# Editing a minibinder against formiminoglutamase

The target is formiminoglutamase from Vibrionaceae, possibly a single domain of it.

Target sequence: MLYRDDDQLTYAQLPTRVEELTDFIAECDYLYLTIDLDVFPAAVAPGVSAPAARGVPLDIIEALLIPIVEASASDGEKKLLVFDIAEYNPRFDIDNQTARVAARLAWWVARRMR

Starting binder: RRLYVEQLDDGGFFVIRSDDGDFELAVEVESDDDDGDDLTIRFTPLAPDEDESEEDEEMFARALLRALELANQ

The two are predicted to dock like this:
């Protein structure tokens, strides 16, 4: 039910956002994660059809991913079952810049799902 | 260790795995709609394995880029 715009995902607000996300995750049995590349500044991820004028910095997104990948159920199993990266448009990418951001995120998440 | 990609069909279905068998990730590349080239790349771990001491983000990036090239054929 929570929506946060890029001006609500600042470094000063990050601890509060992490707490809100952690509380939401606690209510879930399983998680499906989608990382929409449209969230990033155009300078970070140009390979999208609808780039954000401001966007959310990569390190803020990575900080928000930590509670998601670390969440475990009472039986010790991880709650995150599967994830995807959405909105990639190779037509607008530049020297695979966006594909490499996607690969970094996918590697970071996948190695932590175990 | 090294990572490599296996294509499982002629479409966008791949596995990225290590040569020691400790890392195995299914990768599915799908087109989001008919009027654009927007893609969704779905990742499913095939075995719960510890990703410890030594990993190479660059090797994974090369494997994923290869899968994306093959899916675009």
């Amino acid at each position: 039910m929570l929506y946060r715009d890029d001006d609500q995902l600042t470094y000063a607000q990050l601890p509060t956002r992490v707490e809100e996300l952690t509380d939401f995750i606690a209510e879930c049995d399983y998680l499906y994660l989608t990382i929409d590349l449209d969230v990033f500044p155009a300078a970070v991820a140009p390979g999208v059809s609808a780039p954000a004028a401001r966007g959310v910095p990569l390190d803020i997104i990575e900080a928000l991913l930590i509670p998601i990948v670390e969440a475990s159920a009472s039986d010790g199993e991880k709650k995150l079952l599967v994830f995807d990266i959405a909105e990639y448009n190779p037509r607008f990418d530049i020297d695979n810049q966006t594909a490499r951001v996607a690969a970094r995120l996918a590697w970071w998440v996948a190695r932590r799902m175990r | 260790r090294r990572l490599y990609v296996e294509q499982l069909d002629d479409g966008g279905f791949f596995v990225i795995r290590s040569d020691d068998g400790d890392f195995e990730l299914a990768v599915e590349v799908e087109s989001d709609d008919d009027d654009g080239d927007d893609l969704t790349i779905r990742f499913t771990p095939l075995a719960p394995d510890e990703d410890e001491s030594e990993e190479d983000e660059e090797m994974f990036a090369r494997a994923l880029l290869r899968a994306l090239e093959l899916a675009n054929q």

All structures and outcomes here are computed predictions rather than experimental measurements.

## Variant 1

The binder edits are Glu24 to Tyr, Ile41 to Leu, Phe60 to Ala and Ala61 to Gly. Ile41 pairs its backbone with target Ile85, while helical Phe60 rests against target Ala103, Ala106 and Trp107. The other two contribute little contact.

The predicted effect is strongly negative, and the starting design remains the baseline. No reliable binding mode emerges. Losing the ring and putting flexible glycine in the helix are plausible causes, though neither is isolated.

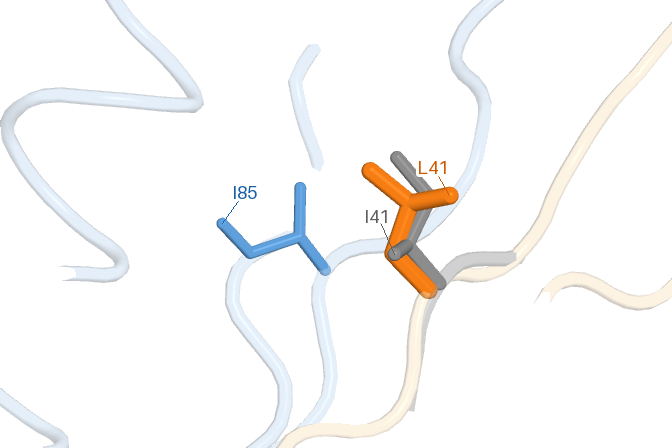
Ile41 to Leu beside target Ile85, with the old side chain gray, the new one orange and target residues blue. Only one of the repeated predictions is pictured each time, with dashes for its possible hydrogen bonds; the text goes by what most predictions agree on, which may be fewer bonds.

## Variant 2

This variant combines Asp38 to Glu, Thr40 to Ala, Ala47 to His and Asp56 to Glu. Asp38 hydrogen-bonds to target Ser49 and Asn89, Thr40 lies against target Asp84, Ala47 is free, and Asp56 grazes target Trp107.

The set is predicted to be harmful. Glu56 settles against the tryptophan, but Glu38 loses the asparagine hydrogen bond and Ala40 lets go of the aspartate. Those losses may outweigh the gain.

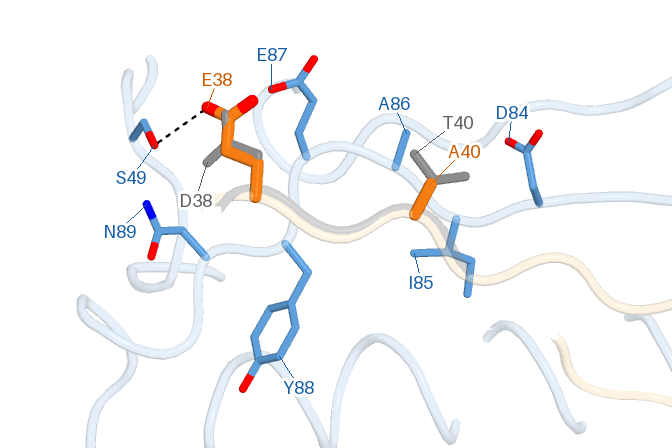
Asp38 to Glu and Thr40 to Ala, with target Ser49 and Asp84 through Asn89.

## Variant 3

Next come Ala26 to Pro, Asp56 to Glu, Leu64 to Phe and Ala67 to Ile. Leu64 touches target Ala103, Asp56 brushes target Trp107, and neither alanine makes steady contact.

The predicted effect is negative. Phe64 spreads across target Ala102, Ala103 and Ala106, but binder Phe23 loses Trp107. Proline lacks a backbone NH, so Pro26 may disturb the strand carrying Phe23.

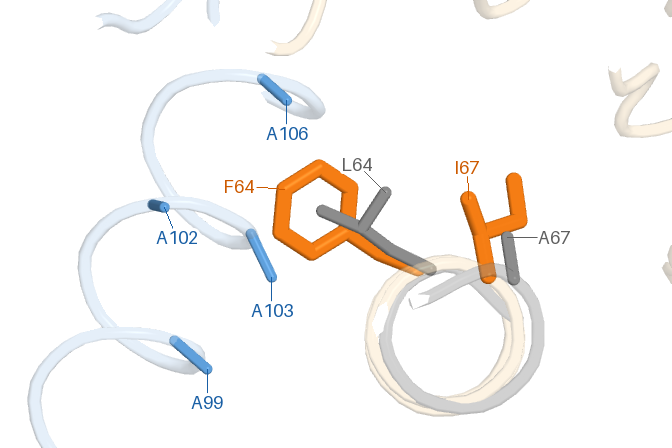
Leu64 to Phe and Ala67 to Ile, with target Ala99, Ala102, Ala103 and Ala106.

## Variant 4

The edits are Leu25 to Gly, Leu39 to Ile, Glu55 to Lys and Leu64 to Ile. Leu25 touches target Ala110, and Leu64 target Ala103. Leu39 pairs with the backbone of target Glu87 and Tyr88 and leans on Tyr88 and Pro90. Glu55 is free.

Together they are predicted to be very harmful, leaving no dependable placement for the binder. Glycine may destabilize its strand, and the branched isoleucines may fit poorly.

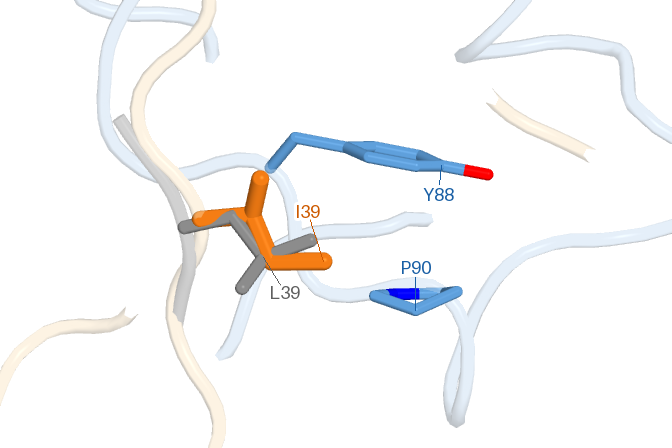
Leu39 to Ile, with target Tyr88 and Pro90.

## Variant 5

Here we have Leu25 to Ala, Ile41 to Val, Glu57 to Gln and Leu65 to Ile. In that order, the old residues meet target Ala110, the Ile85 backbone, Trp107, and both Asn96 and Ala99.

The predicted effect is negative. Of the edited positions only 25 loses its partner, and binder Leu46 takes up Ala110 instead. The contacts offer no clear explanation, though smaller side chains could loosen the binder's core.

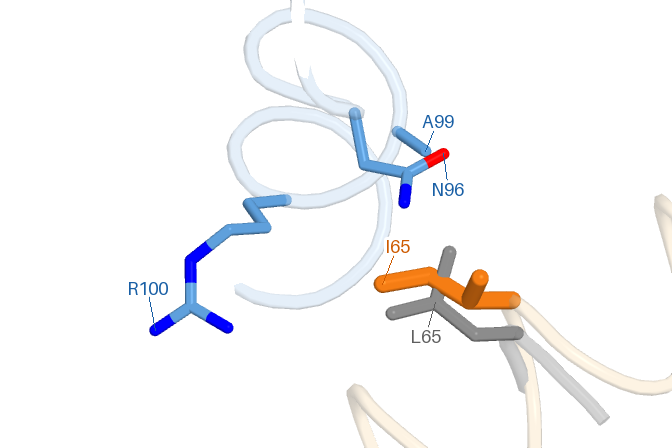
Leu65 to Ile, with target Asn96, Ala99 and Arg100.

## Variant 6

The sole edit is Leu64 to Phe, where the leucine touches target Ala103.

It is predicted to be harmless, without displacing the baseline. The ring adds target Ala102, so these small alanines apparently leave room for it. The other edits therefore look likelier to blame in variant 3.

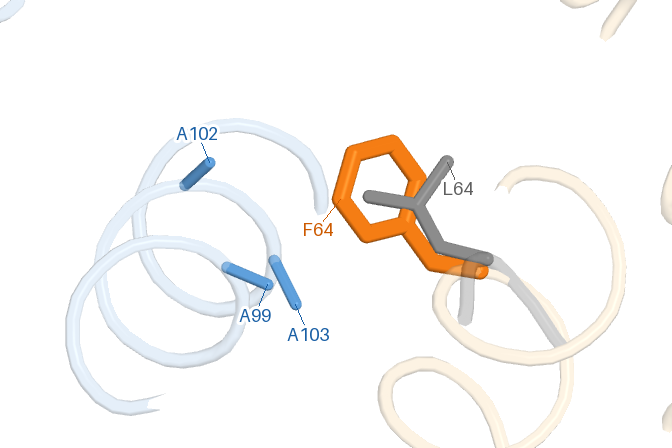
Leu64 to Phe, with target Ala99, Ala102 and Ala103.

## Variant 7

This variant carries Leu39 to Tyr, Ala47 to Ile, Asp49 to Glu and Leu68 to Gln. Leu39's side chain lies on target Tyr88 and Pro90, Leu68 skims target Tyr88 and Ala99, and the others are free.

The combination is predicted to be harmful. Tyr39 keeps the backbone pairing but leaves Tyr88, which Gln68 now contacts. A polar amide may be a poor substitute for leucine against that ring.

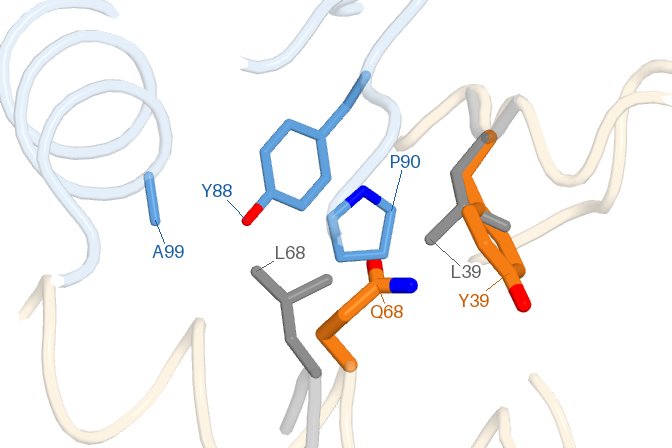
Leu39 to Tyr and Leu68 to Gln, with target Tyr88, Pro90 and Ala99.

## Variant 8

The edits are Thr44 to Glu, Pro45 to Val, Ala47 to Glu and Asp49 to Pro. Thr44 grazes target Val82, Pro45 sits against target Met113 and Arg114, and the other two have no steady partner.

The predicted effect is positive, and this becomes the baseline. Val45 contacts target Ala110 and Met113, Pro49 reaches target Trp107, Ala110 and Arg111, and binder Pro48 gains Met113, although Leu25 loses Ala110. Valine suits a strand and proline stiffens a loop, so both may help cover the target helix, but the credit belongs to the set.

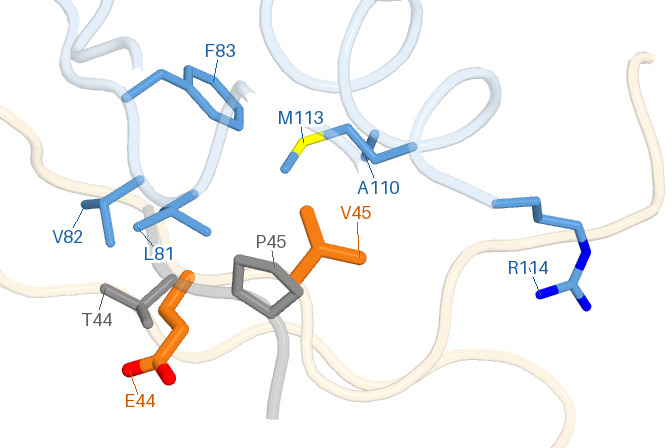
Pro45 to Val and Thr44 to Glu, with target Leu81, Val82, Phe83, Ala110, Met113 and Arg114.

## Variant 9

Phe23 to Trp enlarges a ring that rests on target Trp107.

The predicted effect is neutral, so the baseline stands. Trp23 keeps that contact. Binder Leu25 regains target Ala110 and Pro49 hydrogen-bonds to target Arg114, while Glu57 loses a salt bridge to target Arg104. These changes may cancel.

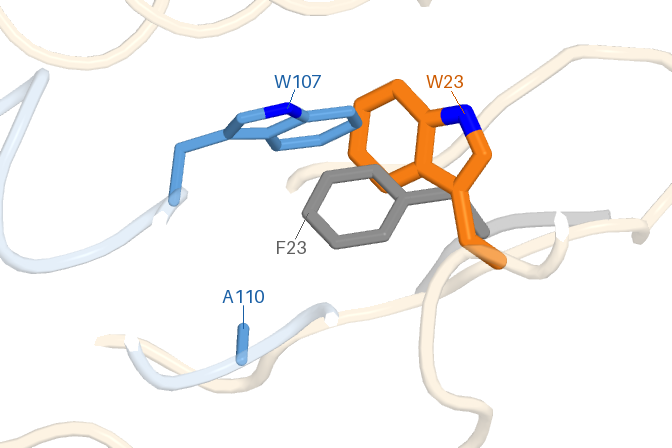
Phe23 to Trp, with target Trp107 and Ala110.

## Variant 10

This set is Asp38 to Ser, Phe43 to Val, Glu47 to Asp and Leu65 to Ile. Asp38 bonds to target Ser49 and Asn89, near the like-charged Glu87. Phe43 pairs with target Phe83 and contacts its side chain, Ile85 and Ala106. Leu65 touches target Asn96, and Glu47 is free.

The edits are predicted to be harmless but are not kept. Ser38 retains the serine hydrogen bond, Val43 holds only Phe83, and Ile65 adds target Ala99. Relief of charge repulsion may offset the lost contacts.

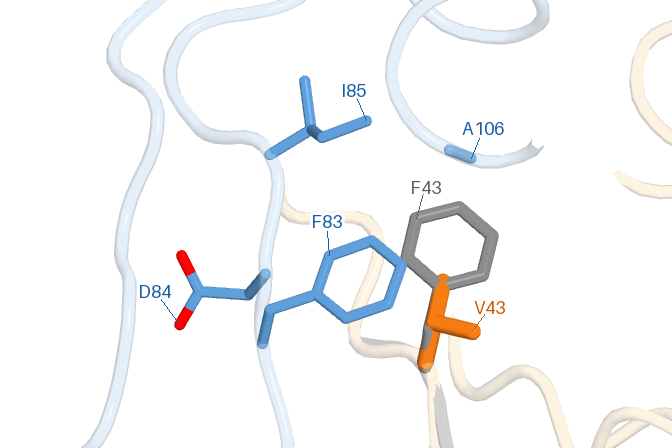
Phe43 to Val, with target Phe83, Asp84, Ile85 and Ala106.

## Variant 11

Now Leu39 to Arg joins Asp56 to Ala, Glu57 to Gln and Leu65 to Ile. Leu39 covers target Tyr88 and Pro90, both acids touch target Trp107, Glu57 also bridges to target Arg104, and Leu65 meets target Asn96.

The predicted effect is negligible, leaving the baseline unchanged. Arg39 keeps the strand pairing and Tyr88, perhaps because its long aliphatic stem mimics leucine. The Arg104 salt bridge disappears and seems dispensable here.

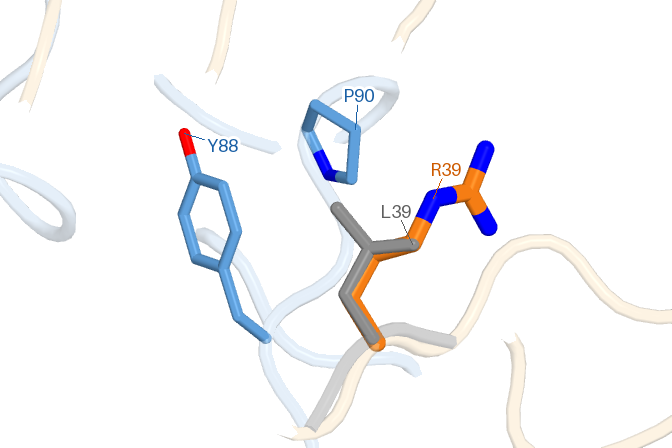
Leu39 to Arg, with target Tyr88 and Pro90.

## Variant 12

The edits are Leu39 to Met, Glu50 to Gln, Glu58 to Gln and Leu68 to Gln. Leu39 lies on target Tyr88 and Pro90, Glu50 is free, Glu58 bridges to target Arg100, and Leu68 brushes target Tyr88 and Ala99.

This time the predicted effect is negative. The salt bridge goes, and as in variant 7, the side chain at 39 leaves Tyr88 while Gln68 moves in. The recurrence suggests an unfavorable exchange, without separating the two edits.

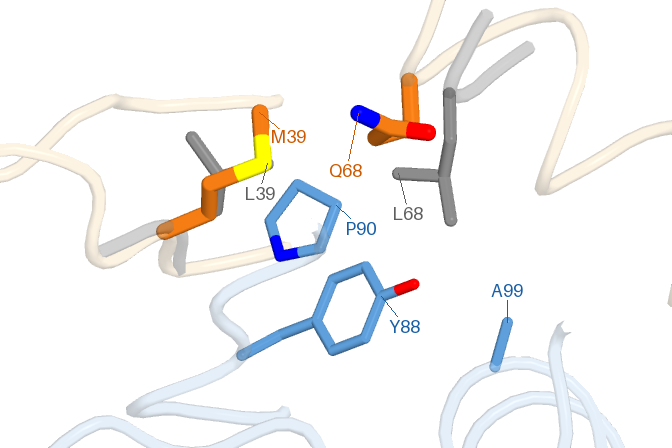
Leu39 to Met and Leu68 to Gln, with target Tyr88, Pro90 and Ala99.

## Variant 13

Glu52 to Val changes a loop residue lying against target Arg111.

The edit is predicted to be helpful and enters the baseline. Val52 keeps the arginine contact and adds target Trp107. The glutamate formed no salt bridge, so a compact nonpolar group probably makes better use of the indole and the arginine's stem.

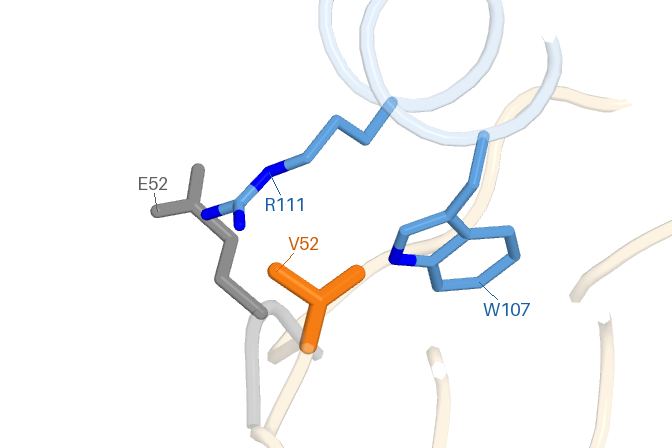
Glu52 to Val, with target Trp107 and Arg111.

## Variant 14

This variant brings Asp38 to Val, Leu39 to Arg, Pro49 to Asp and Ala63 to Gln. Asp38 bonds to target Ser49 and Asn89, and Leu39 covers target Tyr88 and Pro90. Pro49 contacts target Trp107 and Arg111, with a backbone hydrogen bond to Arg114. Ala63 is free.

The predicted effect is negative. Arg39 preserves its contacts, but Val38 loses both hydrogen bonds, Asp49 disengages, and binder Pro48 releases target Met113 and Arg114. Weaker anchoring of both loops is the likely cost.

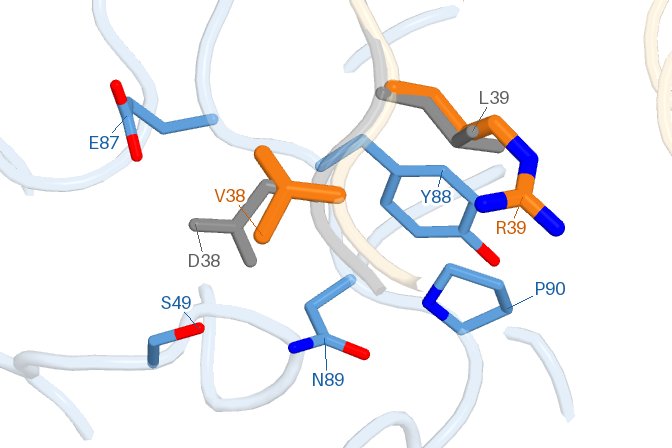
Leu39 to Arg and Asp38 to Val, with target Ser49 and Glu87 through Pro90.

## Variant 15

The edits are Phe43 to Asn, Glu44 to Gln, Ala61 to Leu and Leu65 to Gly. Phe43 contacts target Phe83, Ile85 and Ala106, and Leu65 target Asn96 and Ala99. Glu44 skims target Leu81 and Val82, and Ala61 target Ala103.

They are predicted to be severely harmful. Leu61 reaches target Arg100, Ala103 and Arg104, Gly65 touches nothing, and Asn43 retains only Phe83. Val43 lost the same contacts harmlessly in variant 10, so asparagine's polarity, crowding at 61 or the helical glycine are likelier causes.

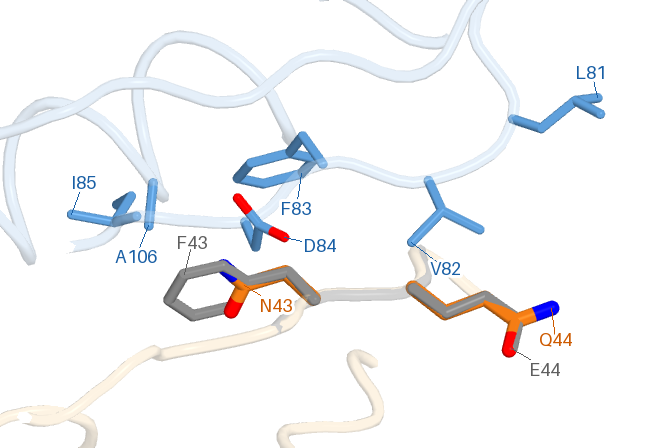
Phe43 to Asn and Glu44 to Gln, with target Leu81 through Ile85 and Ala106.

## Variant 16

Asp37 to Lys and Glu50 to Arg reverse two charges. In the baseline, these acids form salt bridges with target Arg91 and Arg114, respectively.

The pair is predicted to be harmful. Lys37 faces a like charge, Arg50 disengages, and binder Pro48 loses target Met113 and Arg114. Repulsion from the target's arginines is a reasonable explanation.

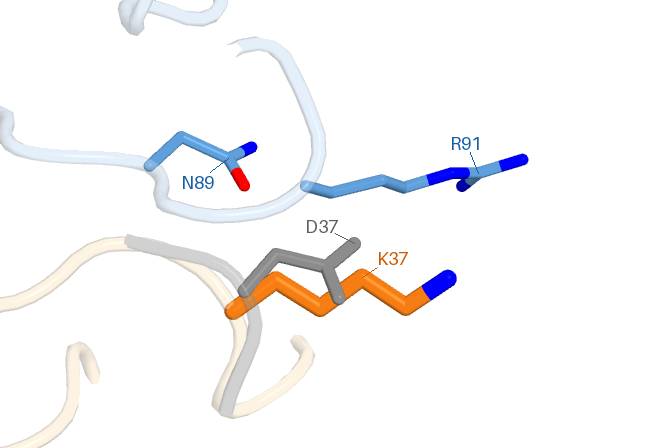
Asp37 to Lys, with target Asn89 and Arg91.

## Variant 17

Asp38 to Glu accompanies Ile41 to Arg. Asp38 bonds to target Ser49 and Asn89, and Ile41 pairs with target Ile85.

The predicted effect is sharply negative. The binder shifts: Arg41 takes over Leu39's pairing with target Glu87 and Tyr88, and Glu38 loses contact. The strand may slip to avoid burying arginine's charge.

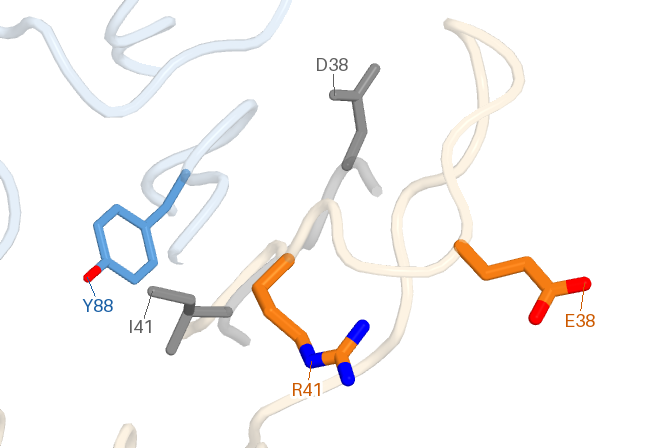
Ile41 to Arg and Asp38 to Glu near target Tyr88, with the old binder overlaid on the new pose.

## Variant 18

The edits are Glu50 to Ser and Leu64 to Phe. Glu50 lies against target Arg114 and forms a salt bridge with it, and Leu64 touches target Ala103.

The predicted effect is positive, making this the baseline. Ser50 stays against the arginine without the bridge, Phe64 adds target Ala102, and binder Phe23 and Asp37 gain packing with target Ala110 and Arg91, respectively. Phe64 alone was neutral on an earlier baseline, so the benefit may come from serine, the combination or the remodelled loop around position 50.

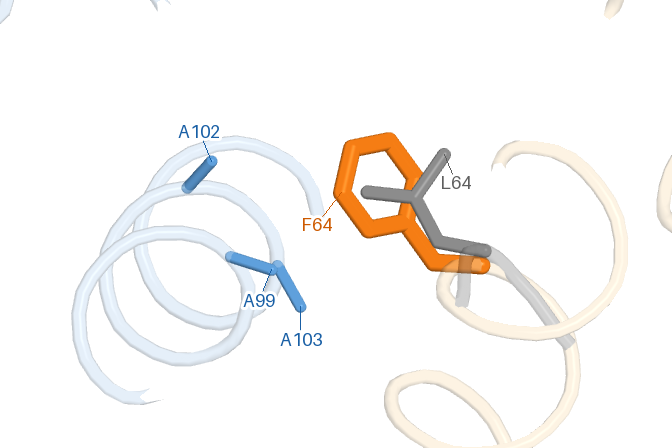
Leu64 to Phe, with target Ala99, Ala102 and Ala103.

## The resulting design

Variant 18 is the best overall, with a confidently modelled interface and a large predicted improvement over the start. It carries Thr44 to Glu, Pro45 to Val, Ala47 to Glu, Asp49 to Pro, Glu50 to Ser, Glu52 to Val and Leu64 to Phe.

Final binder: RRLYVEQLDDGGFFVIRSDDGDFELAVEVESDDDDGDDLTIRFEVLEPPSDVSEEDEEMFARAFLRALELANQ

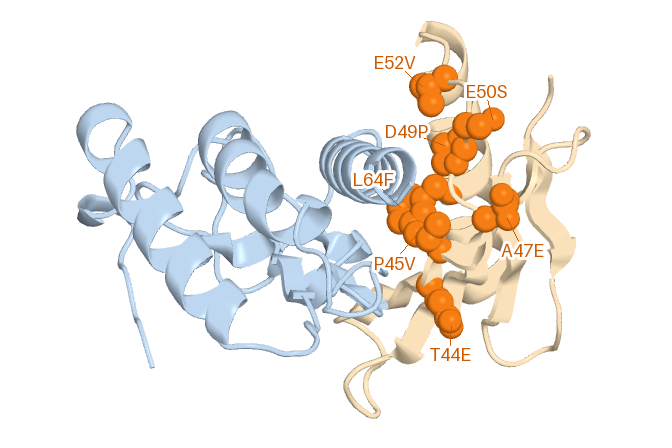
The final complex, with the target pale blue, the binder pale orange and side chains that differ from the start as orange spheres.

## What the target wants

The predictions favor a binder strand paired through positions 39, 41 and 43 with target Phe83 to Tyr88. Position 39 fares best when it covers Tyr88, as leucine and arginine do. Isoleucine suits 41, and 43 accepts phenylalanine or valine.

They also favor nonpolar cover along the target helix from Ala102 to Arg111 and onward to Met113. Binder Phe23, Val45, Pro48, Pro49, Val52, Phe60 and Phe64 provide it, with target Trp107 at the center. Val52 is the only improvement demonstrated alone.

At the edges, the preferred designs keep an acid at binder 37 facing target Arg91 and a small hydrogen-bonding residue at 38. Individual salt bridges can be spared: Ser50 gives one up, while Glu47 bridges to target Arg114 in the final model.

Although these were tested only in combinations, the predictions discourage positive charges facing the target's arginines, arginine at binder 41, polar replacements at 43 and 68, and glycine or proline introduced within the binder's strands or helix.